Scientist: Which surface of the target does this minibinder cover? The target is bacterial demethylrebeccamycin-D-glucose O-methyltransferase.

Target sequence: MRDHSAAIAGYWDAAAASFDEEPDHGLRADATRAAWAALLRSWLPAPPAEVLDAGCGTGSLSLLLAEDGHRVVGVDLSQKMIQRARAKFAAAQVEGRFLVGDAAVPPADGTSFDAVLCRHLIWTLPDPVAALREWVARLRPGGRLVLVEGRWGRSGEGSAPYADGAGGLPWQAGVGAADLAACVRPLVAGLRIEPLSDVQDLWGGAAVSDERYALIGEAGEIRG

Starting binder, 89 residues: SEAEEVIEEIAELLDEFRDAIEAGDYDLAEDILFKILDDMNYLHFLNRGGKYNYLGEEAWKAIYKILAPFMSDEQKAVYQNLFKQMMNY

Backbone model:
Amino acid sequence: MRDHSAAIAGYWDAAAASFDEEPDHGLRADATRAAWAALLRSWLPAPPAEVLDAGCGTGSLSLLLAEDGHRVVGVDLSQKMIQRARAKFAAAQVEGRFLVGDAAVPPADGTSFDAVLCRHLIWTLPDPVAALREWVARLRPGGRLVLVEGRWGRSGEGSAPYADGAGGLPWQAGVGAADLAACVRPLVAGLRIEPLSDVQDLWGGAAVSDERYALIGEAGEIRG
Amino acid sequence: SEAEEVIEEIAELLDEFRDAIEAGDYDLAEDILFKILDDMNYLHFLNRGGKYNYLGEEAWKAIYKILAPFMSDEQKAVYQNLFKQMMNY
């Protein structure tokens, strides 16, 4: 069997140097940074909270969380992405833990989280439903699953893999909010969707034509 | 234990780092350096869950002495930030 993880990691390692040039990745514009910070505050519990940033990339959202007083664990398959995230945190002199690994199966040490954040990762996953189950399993009672996703095409139809070894992805072209909600609803006690496409500050002031949204799920209470 | 396995891996990586430097393979040495940093971050993650400092302050200082001549200023800042976090537990 081919090692799909190594090819996928290699692709994102190569992308890491320019990753932050996108307005919603680098958050260099004050208006864009402020817009993301405000949304994160509305989605997450009050700090301090334990937050997993699944597929954290270069750590831009993680940094906003840490600056608000959250305790952040970031996981990304790409060593080069993680190097940039660690450098951002060192420059800001804030605490955070960044691990190279498969965000779909985060390192297990018995730690539970108050929230799991995942932005634009799910499209890369060979089994996104298994990842959703794993992330909900890591939440404390009443914890929050925050998924920032979108759809830019129809998955599984005529698309070339985005990288060697990435073939057969069920959601490579993204996933619509209704379809994602159908997968998440049986895992959580409550769920809501916030459309994001028209919030131009999130996208560097640009109009976007594709579907973008946040799905916020709330884990149920522990039952004996 | 998982922490003991990671500590053993760090020791092996430090030997491999020395060998890469002696061979003049500085691209390989840089890759090994990042693997050492990853393992040290993972120990810190385990320490948070396990309530222990699996590497002592002296070991962190000794590893820094080995790696620092080959680190950029950014890599040194990353190491010092991680060390600061570890000492606060």

Colleague: The site spans a target helix from Gln79 to Ala90, strand residues Val73 and Arg97 to Val100, and nearby loops. Every structure and outcome here is computed, with nothing measured in a lab.

Scientist: The starting design is our first template. What does Asn41Glu do to it?

Colleague: It is predicted to bind much more tightly and becomes the template. The starting design has no reliable placement, whereas Glu41, on binder helix 2, forms a salt bridge with target Arg86, lies against Arg97 and Phe98, and hydrogen-bonds to the Phe98 backbone. A carboxylate probably suits this arginine-flanked spot.

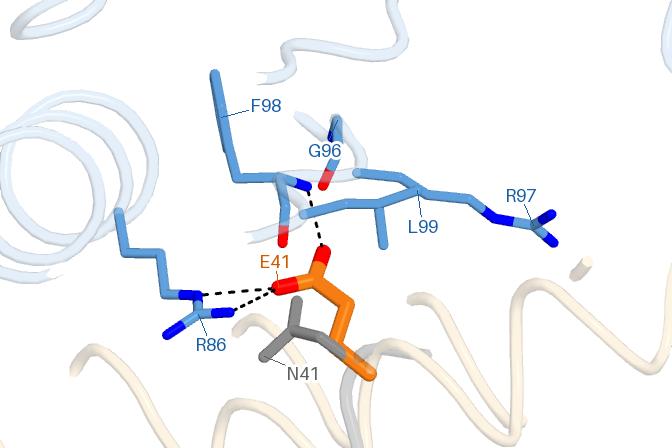
Asn41Glu beside target Arg86, Arg97 and Phe98, with the old side chain gray, the new one orange and the target's residues blue. Throughout, dashed lines are the polar contacts of just the one model drawn; the discussion ignores those that don't recur across predictions.

Scientist: And Phe45Trp/Asn81Phe?

Colleague: The pair is predicted to be neutral, so the template stays. The binder shifts, and position 45 on helix 2 trades target Leu99 and Pro107 for Arg71, Gly96 and Arg97. On helix 4, Phe81 replaces a hydrogen bond to the target backbone with broader packing. Gains and losses may cancel.

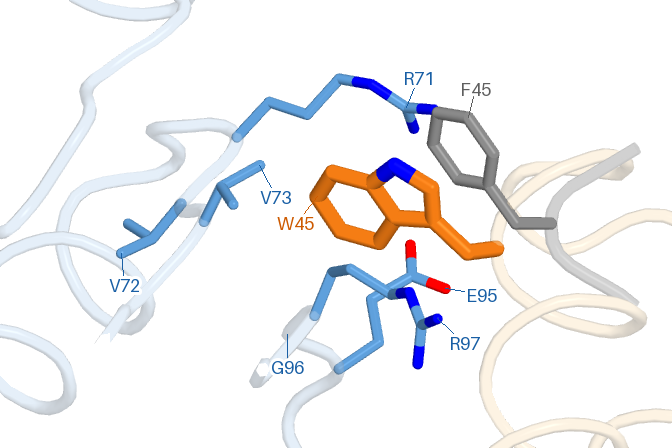
Phe45Trp near target Arg71, Val73 and Arg97, with the old binder laid onto the new pose.

Scientist: What about Phe34Tyr/His44Ile/Asn81Phe?

Colleague: This mutant outperforms the template in silico and replaces it. On helix 2, Tyr34 reaches target Gln79 as well as Gln83, while Ile44 stays against target Arg97 without histidine's hydrogen bond. Asn81 touches target Ala90 and bonds to the Val94 backbone; Phe81 instead spreads over Phe89, Ala90, Gln93 and Val94. A ring plausibly suits that partly nonpolar patch, but no single substitution can take the credit.

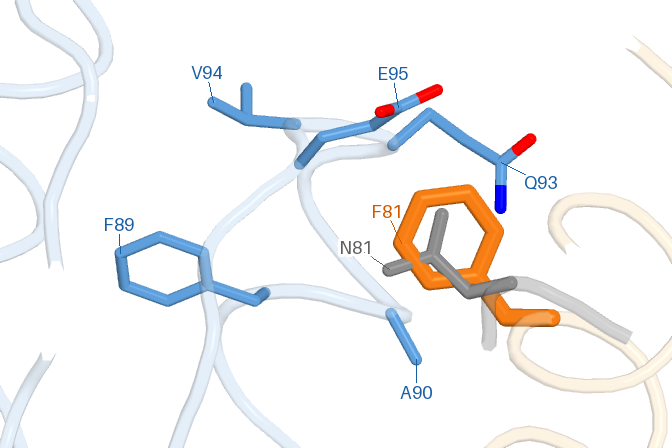
Asn81Phe beside target Phe89, Ala90, Gln93 and Val94.

Scientist: How does Ile21Val/Met86Ala fare?

Colleague: It is favored by the calculation and is carried forward as the template. Both side chains shrink, on helices 1 and 4 respectively. Neither position consistently touches the target before or after, so contacts don't explain the gain.

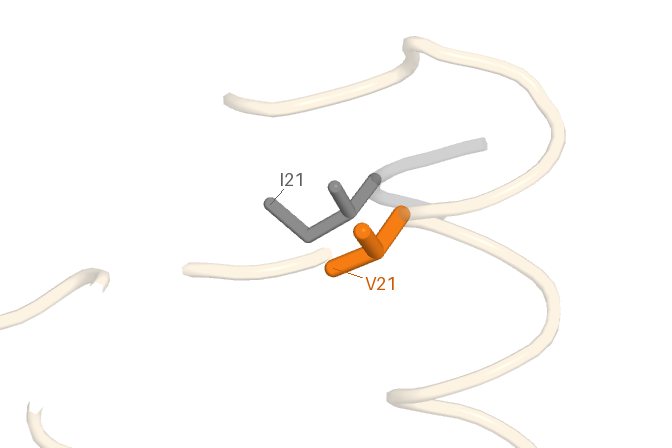
Ile21Val, with no target residue near enough to draw.

Scientist: What happens with Tyr34Gln/Leu82Lys?

Colleague: Predicted binding is far weaker, with no dependable docking. The ring lying on target Gln79 and Gln83 goes, and a helix 4 leucine that grazes target Arg97 becomes a cation. Lost packing or charge repulsion could be responsible.

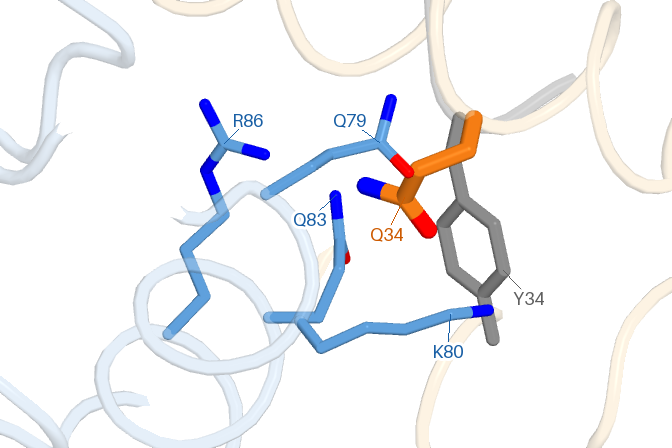
Tyr34Gln overlaid on the template's pose, near target Gln79 and Gln83.

Scientist: And Tyr34Glu/Glu74Asn?

Colleague: The calculation strongly disfavors it and cannot place the binder confidently. Again the ring goes, now along with Glu74, which rests on target Ala87 from helix 4. Position 34 may need an aromatic, though neither mutant isolates that.

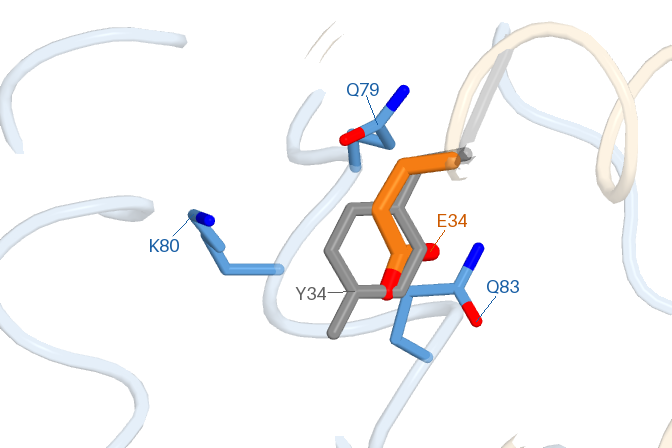
Tyr34Glu overlaid on the template's pose, near target Gln79, Lys80 and Gln83.

Scientist: What does Leu37Glu/Leu82Gln/Gln85Asn give?

Colleague: It underperforms in silico. Position 37, previously peripheral, gains a salt bridge to target Arg86, but binder Glu41 loses its own, suggesting that the acids compete. Gln82 remains marginal, and the shorter Asn85 keeps target Glu95 but drops the hydrogen bond to Arg97.

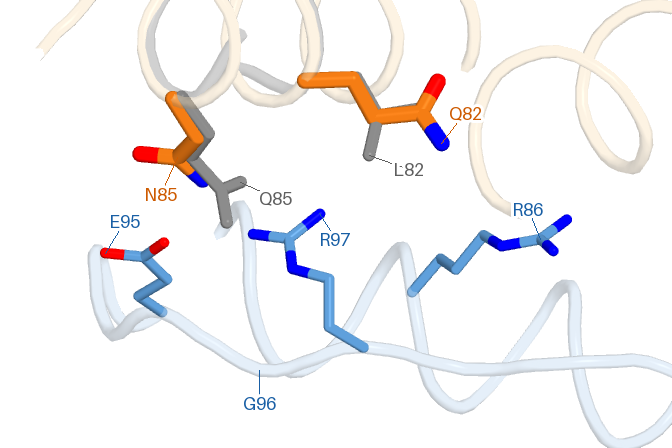
Gln85Asn and Leu82Gln near target Arg86, Glu95 and Arg97.

Scientist: How about Glu41Asp/Lys84Asn?

Colleague: Predicted binding is about the same, and the template is kept. Though shorter, Asp41 retains the template's salt bridges to target Arg86 and Arg97 and its bond to the Phe98 backbone, losing only the Phe98 packing. Position 84 gives up a glancing contact with target Gln93. Charge seems to matter more than length at 41.

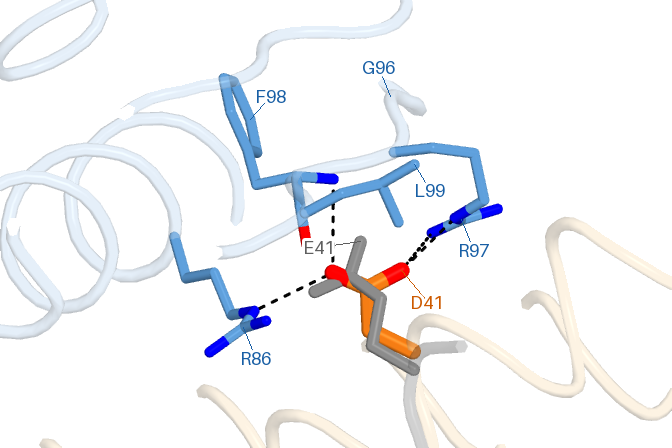
Glu41Asp beside target Arg86, Arg97 and Phe98.

Scientist: And Asp38Met/Glu74Phe?

Colleague: That is predicted to be highly deleterious, leaving the binder's position uncertain. Asp38, on helix 2, hydrogen-bonds to target Gln79 and Gln83 and pairs with Arg86, a role methionine cannot fill. The bulky Phe74 beside target Ala87 may also contribute.

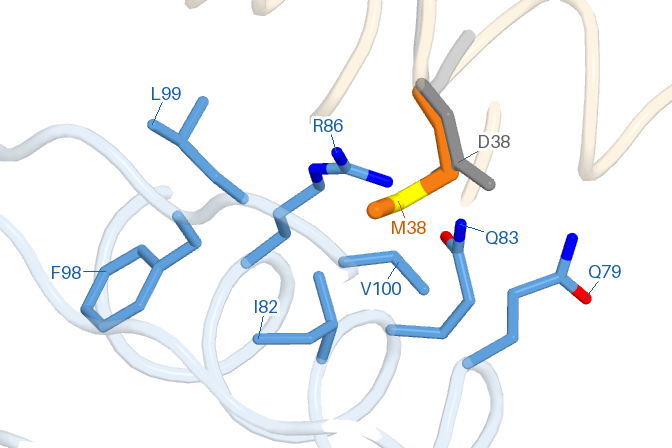
Asp38Met overlaid on the template's pose, near target Gln79, Gln83 and Arg86.

Scientist: What comes of Phe45Val/Gln85Glu?

Colleague: It underperforms badly in silico, and no trustworthy complex emerges. Phe45 covers target Val73, Arg97, Leu99, Pro107 and Ala108, a largely hydrophobic patch that valine is probably too small to span. Glu85 also puts an acid beside target Glu95, so either substitution could hurt.

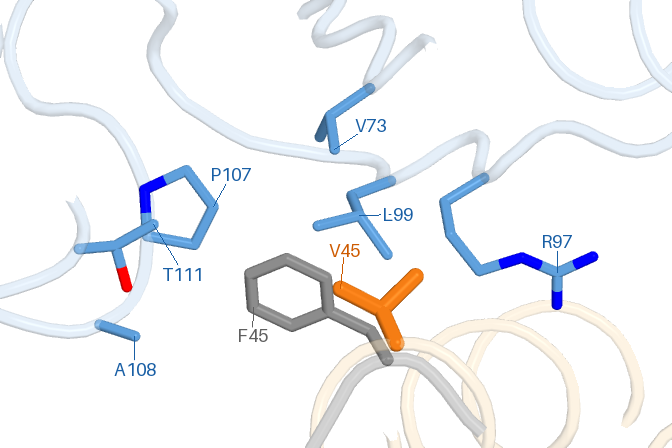
Phe45Val overlaid on the template's pose, near target Val73, Leu99 and Pro107.

Scientist: And Glu41Arg/Ile44Val?

Colleague: This one is predicted to bind far more weakly, without a settled placement. Arg41 puts positive charge where glutamate bridges target Arg86 and Arg97, so repulsion is likely. Val44 also offers Arg97 less surface than isoleucine does.

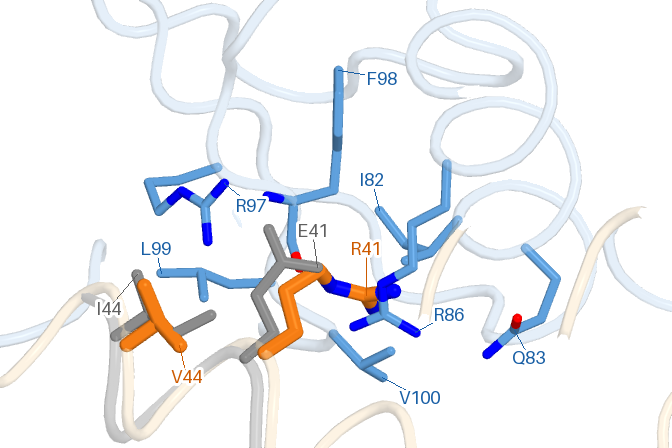
Glu41Arg/Ile44Val overlaid on the template's pose, near target Arg86, Arg97 and Phe98.

Scientist: What about Asp38His/Asn88His?

Colleague: It is heavily disfavored by the calculation, and the docking is unreliable. Asn88, on helix 4, only brushes target Glu95, so losing the Asp38 carboxylate beside target Arg86 seems the likelier cause.

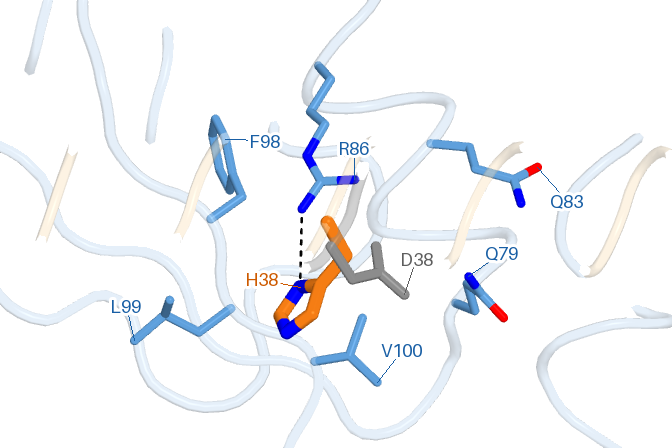
Asp38His near target Gln79, Gln83 and Arg86.

Scientist: How does Asp38Lys/Phe45Tyr/Phe81Leu do?

Colleague: The prediction is a severely deleterious effect, with no clear binding mode. Lys38 reverses the charge facing target Arg86, Tyr45 brings a hydroxyl to a mostly nonpolar patch, and Leu81 removes the ring beside target Phe89. Their effects cannot be separated.

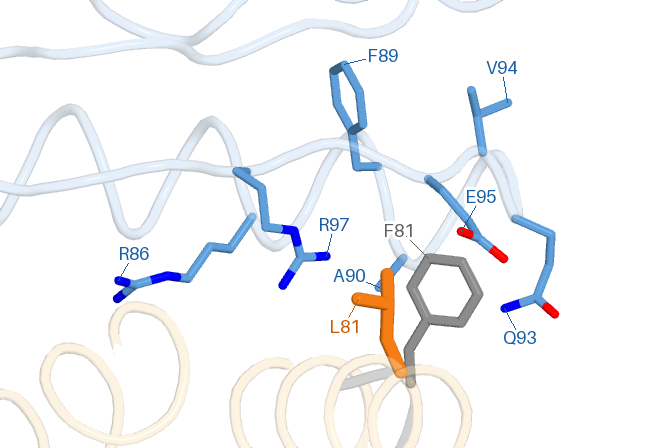
Phe81Leu overlaid on the template's pose, near target Phe89, Ala90 and Val94.

Scientist: And Tyr34Phe alone?

Colleague: It comes out neutral in silico, so the template keeps Tyr34. Either ring lies on target Gln79 and Gln83, although binder Phe81 loses touch with target Glu95. The hydroxyl appears dispensable.

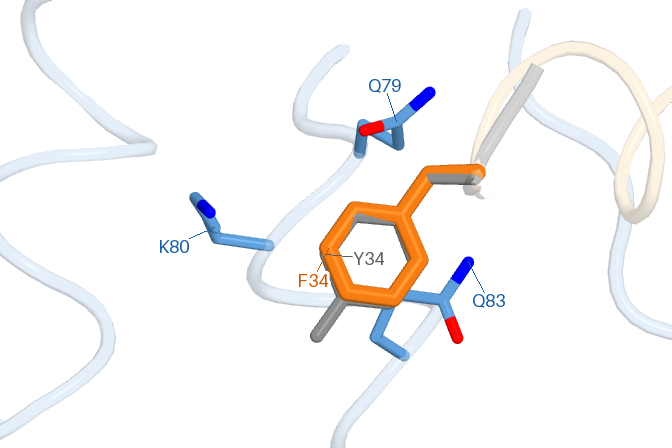
Tyr34Phe beside target Gln79, Lys80 and Gln83.

Scientist: What about Asp38Gln alone?

Colleague: Much weaker binding is predicted, and the binder has no convincing placement. Glutamine can still make hydrogen bonds, but it is longer and cannot form the salt bridge with target Arg86. This isolates position 38, where aspartate's charge, its short reach or both seem to matter.

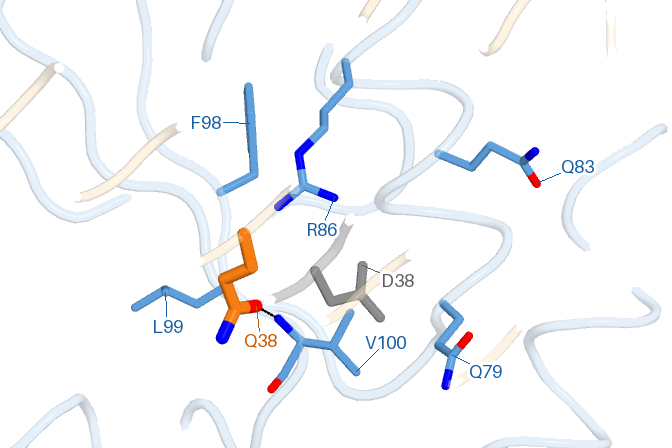
Asp38Gln near target Gln79, Gln83 and Arg86.

Scientist: And Tyr42Ile/Ile44Glu/Phe81Tyr?

Colleague: The calculation disfavors it by a wide margin and leaves the complex ill-defined. Helix 2 loses the Tyr42 ring on target Leu99 and the nonpolar Ile44 against target Arg97, while position 81 gains a hydroxyl that may be awkward to bury. Another acid near Arg97 evidently does not rescue the combination.

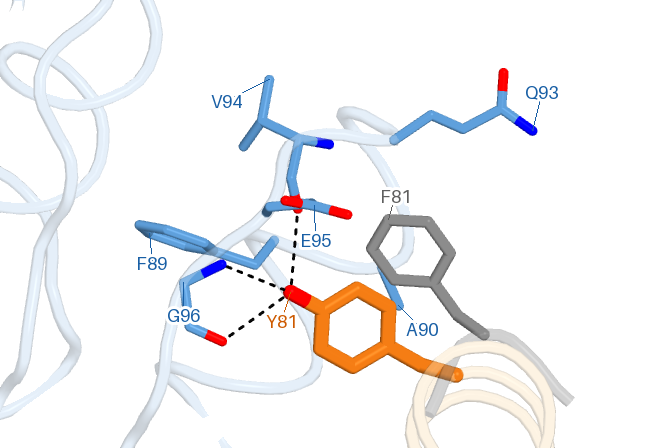
Phe81Tyr near target Phe89, Ala90, Gln93 and Val94.

Scientist: What does Glu41Val/Tyr42Met do?

Colleague: It greatly underperforms the template in silico. Val41 still touches target Arg86 but loses the salt bridges and the Phe98 backbone bond. Met42 contacts target Pro107 instead of Leu99, and binder Gln85 swaps its bond to target Arg97 for the Gly96 backbone. The missing carboxylate is the likeliest cause, though Met42 may share the blame.

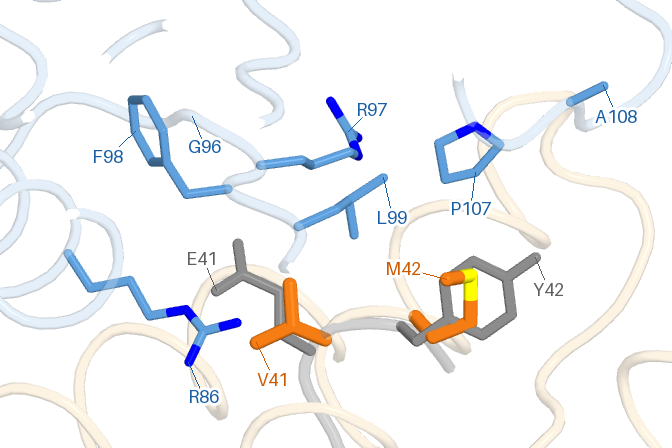
Glu41Val/Tyr42Met near target Arg86, Arg97, Leu99 and Pro107.

Scientist: Which design is best overall?

Colleague: The template carrying Ile21Val/Phe34Tyr/Asn41Glu/His44Ile/Asn81Phe/Met86Ala. It has a confidently modelled interface and is predicted to bind far more tightly than the start.

Final sequence: SEAEEVIEEIAELLDEFRDAVEAGDYDLAEDILYKILDDMEYLIFLNRGGKYNYLGEEAWKAIYKILAPFMSDEQKAVYQFLFKQAMNY

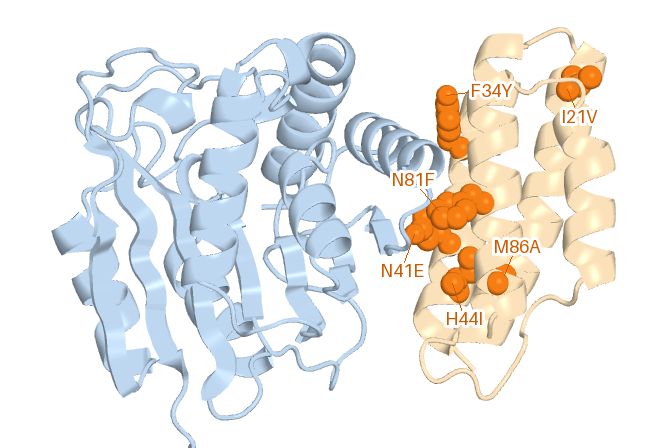
The whole final complex, with the target pale blue, the binder pale orange and side chains that differ from the start as orange spheres.

Scientist: So what does this target want from a binder?

Colleague: The predictions favor an acidic center on helix 2: aspartate at 38 for target Gln79, Gln83 and Arg86, and glutamate or aspartate at 41 for target Arg86, Arg97 and the Phe98 backbone. Around it, they favor rings: tyrosine or phenylalanine at 34, phenylalanine at 45 over target Val73, Leu99 and Pro107, and phenylalanine at 81 against target Phe89 and Ala90. Binder Tyr42, Ile44 and Gln85 appear to support these, though, as with 45 and 81, the evidence comes from combined substitutions. The calculations argue against neutralizing or reversing either acid, and more tentatively against shrinking the rings or adding a competing acid beside target Arg86.